The target is a cation transporter dimerization domain-containing protein from an unclassified Pseudoalteromonas, possibly just one domain of it. The site spans a helical face, a neighbouring strand and adjoining loops.

Target: APHKETQERIKQSLNEFPEVNGIHHMHFWSLDGERHVLTAHLELSDNFDVKELIKLKQEVAAKLSSYHLSHTTIEFEFLNENCRDEAE

Starting nanobody: QVQLVESGGSLVQPGGSLRLSCAASGRTSSLSDMGWFRQAPGKEREFVAAIRLSYGFTNYADSAKGRFTLSRDNTKNTVYLQMNSLKPDDTAVYYCAALEKDRSSTKARAYAYWGQGTQVTVSS

Computed backbone of the complex, before any changes:
């Protein structure tokens, strides 16, 4: 179906980022048959600094701009978050 | 919990064809995707293709598009990689791999289950 195909194209676009190891908790649904809502968690491949994360957020937004999304919520999941906290 | 067994690797001439298969057993209901990676000597494992088990959507690496076709059987426990127009650069160990539910990835690090690999050699 077109809805499933669009969802898979979004996954492919997001997985093209070298900073992204994978996608989970992705939810994609229609508000009114034409506009869509996307929520997803992006698993990061490294613990990037703030400048890198700002750039990545901008690049992700640009990549997603070609889709008919009325609302997008993207959460980054950091590598080794618990290990980083324990090392301090 | 999930075992993956590949078969079909062989020596073929350039331009030839080969069909790889991968059978999954165990808790296969936990899988979202099955697919293939390959590793040439001295290189990292690279993504080749994966299929969404629930509805059959396929994703291919650029190197595979137009030459390789990934499919599955009716049980969704076996996937096949039909490789046509093979080139020497396709020489590698091919690994079957699987993702757990609610995930999507083209990165080897994300895949939970792996087979032992099957050697494909393309040489005259």
């Amino acid at each position: 179906a077109p809805h499933k195909e669009t969802q898979e194209r979004i996954k492919q676009s997001l997985n093209e980022f070298p900073e992204v190891n994978g996608i989970h908790h992705m939810h994609f649904w229609s508000l009114d048959g034409e506009r869509h809502v996307l929520t997803a968690h992006l698993e990061l491949s490294d613990n990037f600094d703030v400048k890198e994360l700002i750039k990545l957020k901008q690049e992700v937004a640009a990549k997603l701009s070609s889709y008919h999304l009325s609302h997008t919520t993207i959460e980054f999941e950091f590598l080794n978050e618990n290990c980083r906290d324990e090392a301090e | 919990q999930v075992q993956l067994v590949e078969s079909g690797g062989s020596l073929v001439q350039p331009g030839g064809s080969l069909r790889l298969s991968c059978a999954a057993s165990g808790r296969t209901s936990s899988l979202s995707d099955m697919g293939w990676f390959r590793q040439a000597p001295g290189k990292e494992r690279e993504f080749v293709a994966a299929i969404r088990l629930s509805y059959g959507f396929t994703n291919y690496a650029d190197s595979a598009k137009g030459r390789f076709t990934l499919s599955r059987d009716n049980t969704k426990n076996t996937v096949y990689l039909q490789m046509n127009s093979l080139k020497p650069d396709d020489t590698a160990v091919y690994y079957c791999a699987a993702l757990e539910k609610d995930r999507s990835s083209t990165k080897a690090r994300a895949y939970a289950y792996w087979g032992q690999g099957t050697q494909v050699t393309v040489s005259s």

Numbering is sequential along each chain, and all substitutions are in the binder. Its CDR2 sits against target K4, E8 and Q12 on the helix, while CDR3 reaches from helical K11 and N15 across strand residues N21 to H24. Every structure and binding effect here is computed rather than measured. Each mutant is made from, and compared with, the reference: the best design so far.

## Mutant 1

F57Y/N59F/S104F is predicted to impair binding severely. Binder F57 rests against target E8 and Q12, while N59 and S104 hydrogen-bond to target Q12 and N15. Phenylalanines cannot supply those side-chain bonds, but the mutant has no reliable placement to confirm this as the cause.

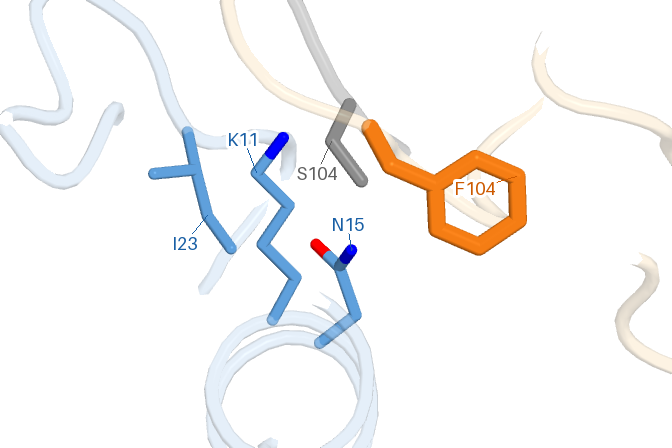
S104F, overlaid on the reference pose near target K11, N15 and I23, with the old side chain gray, the new one orange and target residues blue. These views use one predicted model apiece and draw its polar contacts as dashes; only those that persist from model to model count as bonds in the text.

## Mutant 2

For R52D/F57I/R109Y, the prediction is a major setback. Binder R52 forms a salt bridge with target E8, and R109 bonds to the target's S45 backbone. Both arginines go, along with the ring at 57, and the new contacts cannot be modelled confidently.

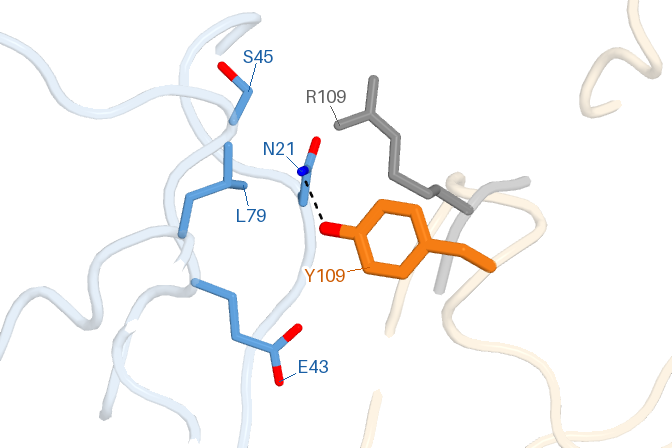
R109Y with target N21, E43, S45 and L79.

## Mutant 3

Predicted binding after Y55L/R103S/S105A is far worse than the reference's. The original side chains all make polar contacts: Y55 with target E8, R103 with target E43, and S105 with the target's N21 backbone. Losing them together may be too much, though the mutant's position is uncertain.

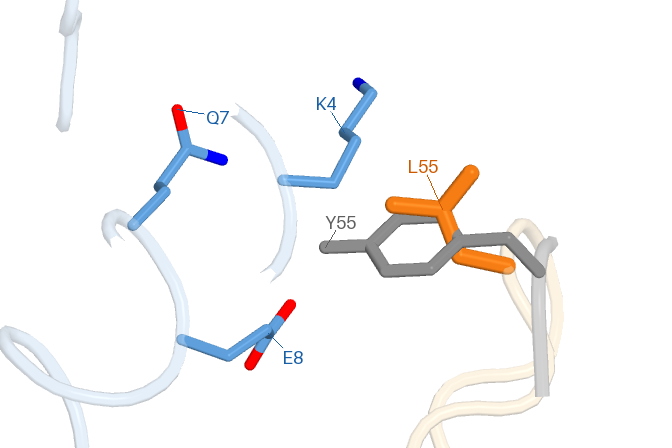
Y55L, overlaid on the reference pose near target K4, Q7 and E8.

## Mutant 4

With D102H/S104N/S105Y, binding is expected to fall sharply. This stretch of CDR3 follows the target strand, with D102 bonding to target H25 and S104 pairing backbones with target I23. Three larger residues might disturb that register, but no dependable pose emerges.

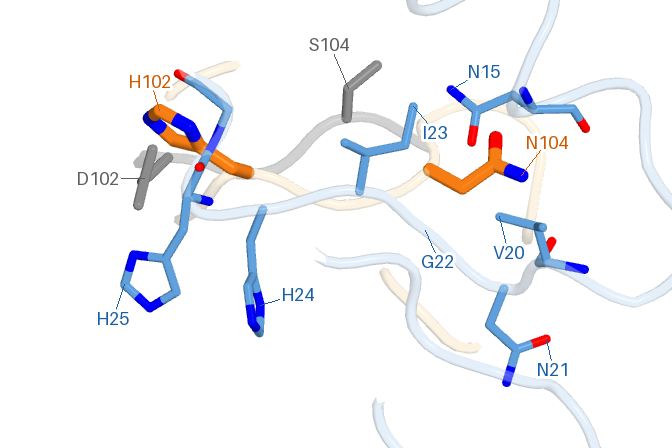
S104N and D102H, overlaid on the reference pose near target N15 and V20 through M26.

## Mutant 5

F57L/K101R/K107R sends predicted affinity well down, leaving the docking unresolved. Binder K101 has no persistent contact, whereas K107 bonds to the backbone of target N15, F17 and V20. Lysine's compact ammonium group suits a cluster of carbonyls, which arginine's flat guanidinium may fit less well.

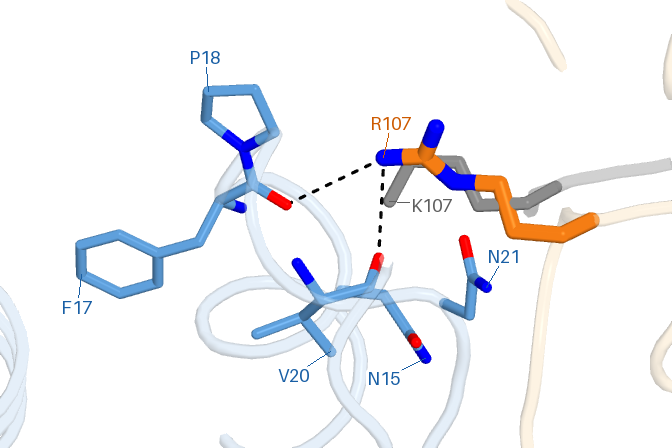
K107R with target N15, F17, P18, V20 and N21.

## Mutant 6

F57N/S105Q/K107V is predicted to weaken binding greatly. Valine has no side-chain donor for the target backbone that K107 holds, and asparagine lacks F57's broad face against the helix. Without a trustworthy pose, neither can be singled out.

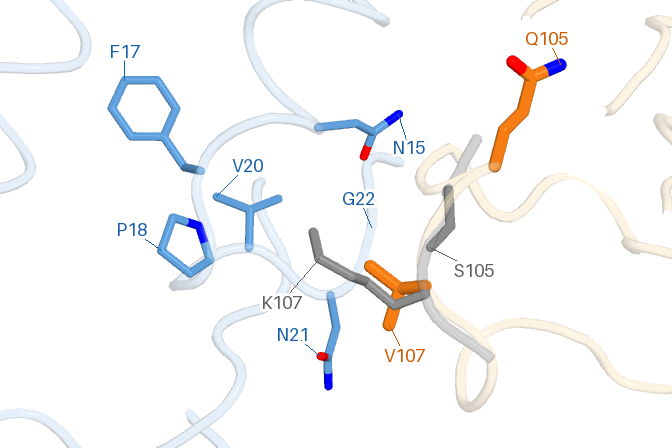
K107V and S105Q, overlaid on the reference pose near target N15, F17, P18 and V20 through G22.

## Mutant 7

S104H/T106V/R109T amounts to a large predicted setback. Binder T106 only grazes target N15, while S104 hydrogen-bonds to it and R109 reaches the target's S45 backbone. The model cannot place this mutant securely, so what replaces those contacts is unknown.

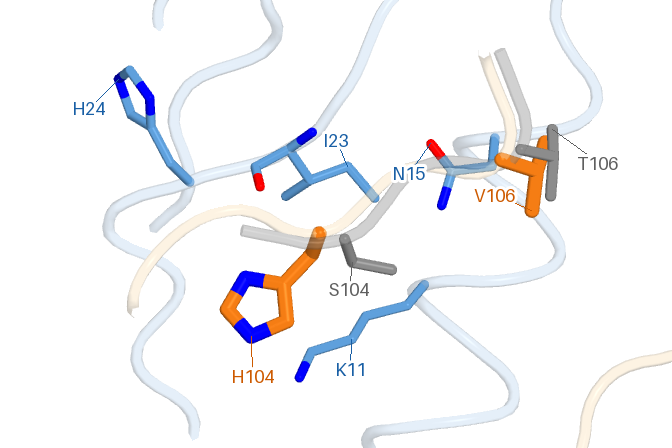
S104H and T106V, overlaid on the reference pose near target K11, N15, I23 and H24.

## Mutant 8

Modelled binding after T58I/D102E/S105G is far below the reference's, with no settled pose. Binder T58 is marginal, just brushing target Q12. The CDR3 changes seem likelier causes, lengthening the acid that bonds to target H25 and removing the hydroxyl beside target N21.

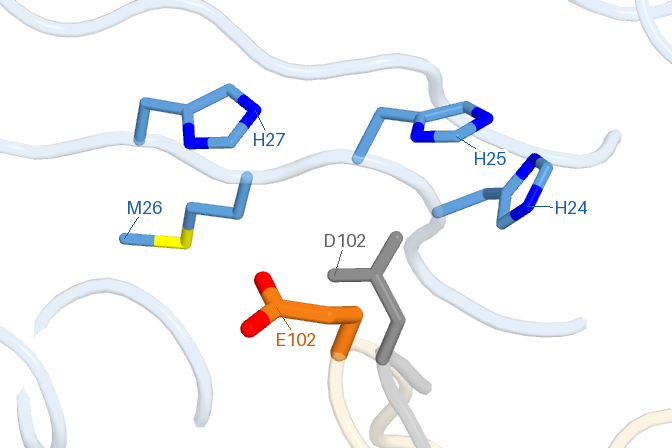
D102E with target H24, H25, M26 and H27.

## Mutant 9

With N59Y/R103F/R109Y, binding is expected to drop steeply. Aromatic rings replace the binder's polar partners for target Q12, E43 and S45. They may suit these polar spots poorly, although the docking is too uncertain to tell.

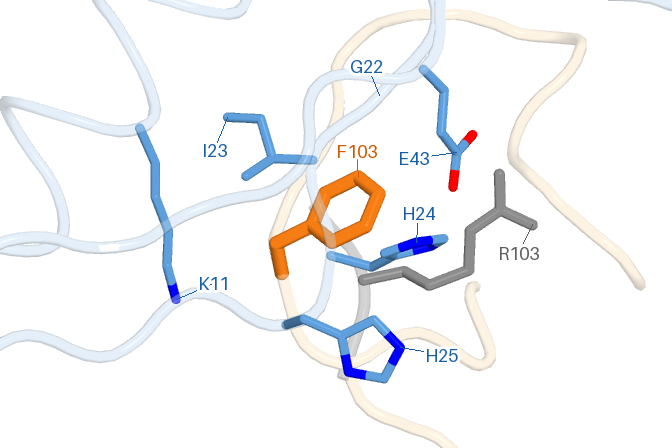
R103F, overlaid on the reference pose near target K11, G22 through H25, and E43.

## Mutant 10

R52D/Y55D/S104W sends predicted affinity well up, and this becomes the reference.

Previously, binder R52 paired with target E8 but sat near the like-charged K11, while Y55 lay against K4 and E8 and hydrogen-bonded to the latter. Now D52 and D55 both form salt bridges with target K4, although D52 is unfavourably close to E8.

In CDR3, W104 gives up serine's hydrogen bond to target N15 but keeps the backbone pairing with I23. Its indole spreads over target K11, Q12, N15 and I23, plausibly burying the nonpolar parts of these side chains. Nearby, binder F57 gains contact with K4, N59 trades packing against Q12 for a bond to E8, and T106 gains a backbone bond to N15.

No one substitution can take the credit. R52D also appears in mutant 2, so its effect may depend on its companions.

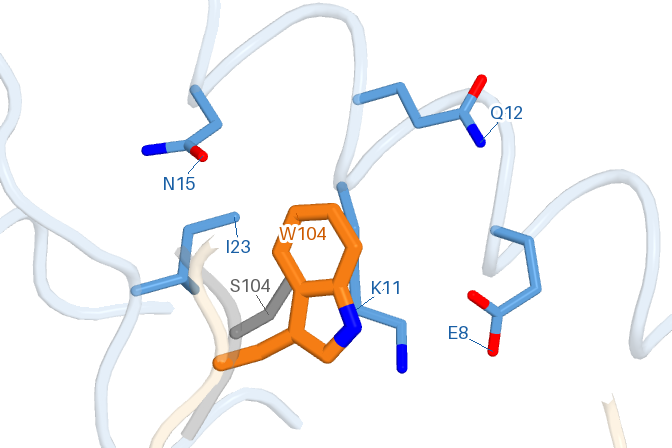
S104W with target E8, K11, Q12, N15 and I23.

## Mutant 11

F57W/D102V/K107L is predicted to impair binding heavily, and no convincing complex forms in the model. Binder F57 now lies against target K4 and E8, and D102 pairs backbones with H25. Valine could in principle keep that pairing, but leucine cannot reproduce K107's bonds to the target loop.

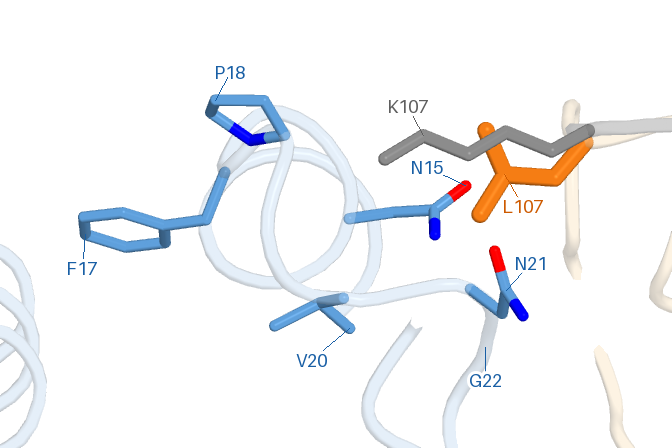
K107L, overlaid on the reference pose near target N15, F17, P18 and V20 through G22.

## Mutant 12

The prediction for D102E/S105G/A110G is a substantial setback. Binder E102 keeps the backbone pairing with target H25 and adds packing there, while position 110 still only skims N21. G105, however, loses serine's bonds to target N15 and the N21 backbone, and binder T106 loses its backbone bond to N15. New contact between binder R109 and N21 evidently does not compensate. The missing hydroxyl and a looser, glycine-rich loop are plausible causes.

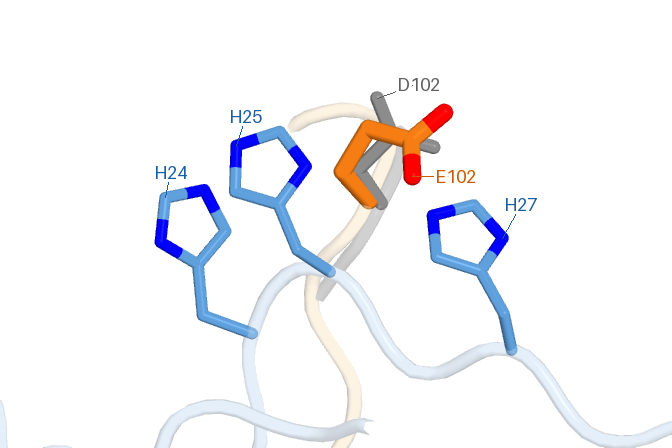
D102E with target H24, H25 and H27.

## Mutant 13

Predicted binding after D55G/F57Y/W104S is much poorer than the reference's. Binder Y57 lies against target K4 and E8 just as phenylalanine does. But both salt bridges to K4 vanish, as do binder N59's bonds to E8 and Q12. S104 regains its bond to target N15 while surrendering the indole's broad coverage. This supports the value of the acidic pair and the tryptophan without separating them.

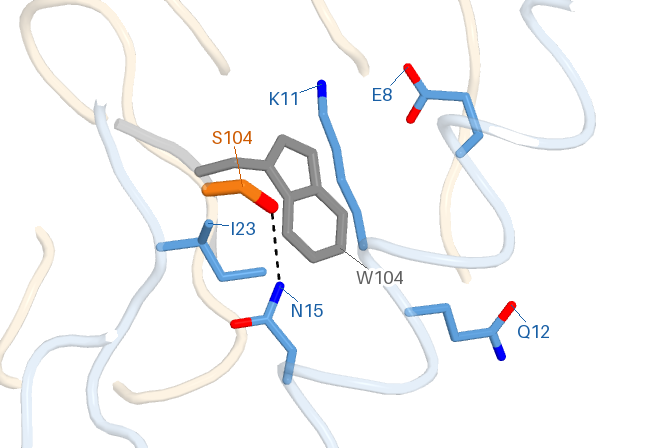
W104S with target E8, K11, Q12, N15 and I23.

## Mutant 14

With D55L/D102G/K107L, binding is expected to decline markedly. Leucines remove charged partners for target K4 and the loop backbone, and glycine may loosen the pairing with target H25. These remain inferences, since the mutant cannot be positioned reliably.

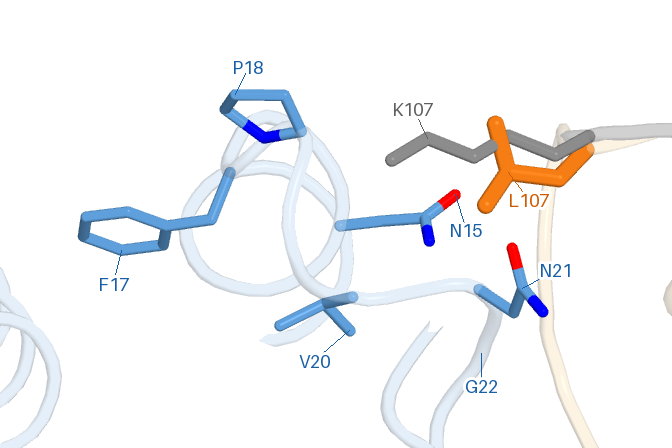
K107L, overlaid on the reference pose near target N15, F17, P18 and V20 through G22.

## Mutant 15

D102T/W104I/R109Q takes predicted affinity far down, with no credible pose. Binder R109 is by now peripheral to target N21 and S45, so suspicion falls on the two positions pairing with the target backbone. Isoleucine is hydrophobic, but probably too small to span K11 to I23 as the indole does.

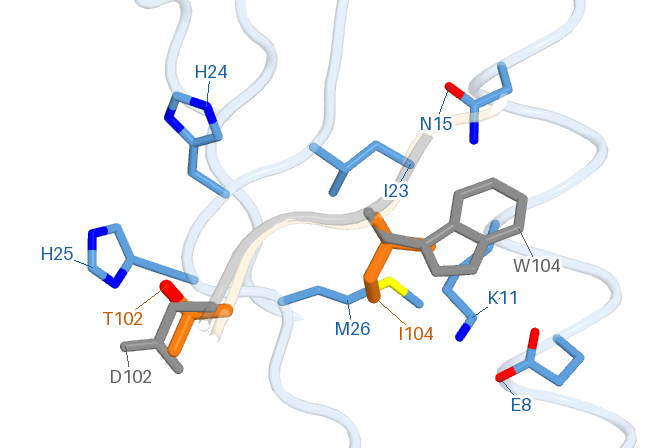
W104I and D102T, overlaid on the reference pose near target E8, K11, N15 and I23 through M26.

## Mutant 16

R103V/T106V/R109T is predicted to improve binding, and it is carried forward. Binder V103 gives up arginine's salt bridge to target E43 but stays against H24, and valine's preference for extended backbone may suit this strand pairing. V106 loses threonine's side-chain bond to target N15 while keeping the backbone one. T109 turns a glancing contact into a hydrogen bond with target N21, and binder A110 settles against that residue too.

T106V and R109T also occur in mutant 7, there with histidine at 104 and the original CDR2, so their value may depend on context.

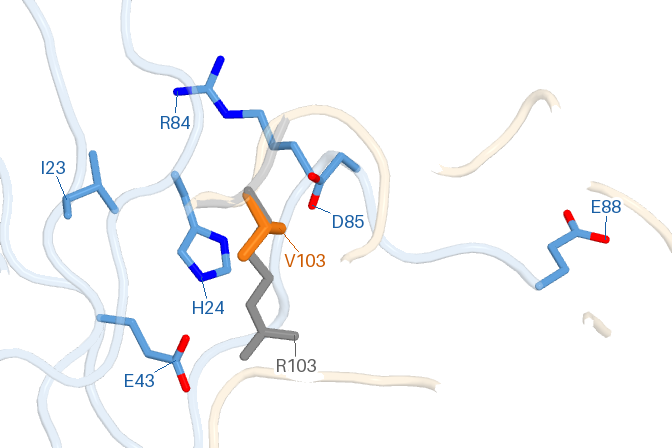
R103V with target I23, H24, E43, R84, D85 and E88.

## What the target wants

The best design combines R52D/Y55D/S104W with R103V/T106V/R109T and is predicted to bind far better than the start, with a confidently modelled interface.

Final nanobody: QVQLVESGGSLVQPGGSLRLSCAASGRTSSLSDMGWFRQAPGKEREFVAAIDLSDGFTNYADSAKGRFTLSRDNTKNTVYLQMNSLKPDDTAVYYCAALEKDVWSVKATAYAYWGQGTQVTVSS

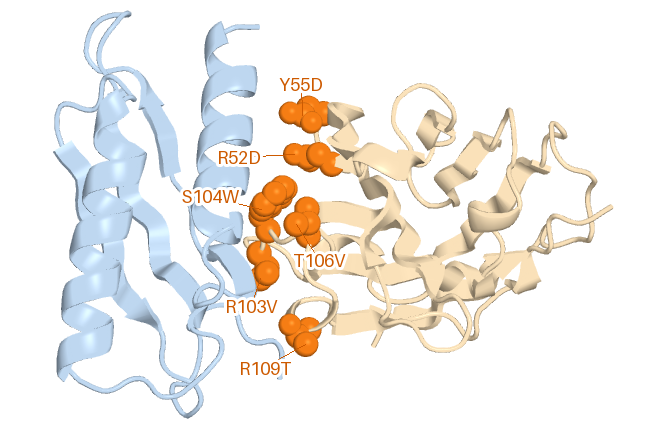
The whole final complex, target pale blue and binder pale orange, with side chains that differ from the start as orange spheres.

Against the helix, the predictions favor acids at binder 52 and 55 for target K4, phenylalanine at 57 over K4 and E8, and asparagine at 59 to bond with E8 and Q12. They favor tryptophan at 104, covering the patch between helix and strand. Mutants with phenylalanine, histidine, asparagine or isoleucine there all fare badly in the model.

Along the strand, the predictions favor keeping the backbone pairing of binder D102 and W104 with target H25 and I23. Small hydroxyl side chains at 105 and 109 suit target N21, and lysine at 107 suits the backbone of N15, F17 and V20. Valines work at 103 and 106, and the salt bridge to target E43 appears dispensable.

The predictions argue against replacing binder F57, D102, S105 or K107, or adding glycines to the contact loops. Since every substitution comes with others, these preferences are firmer for the combinations than for any single residue.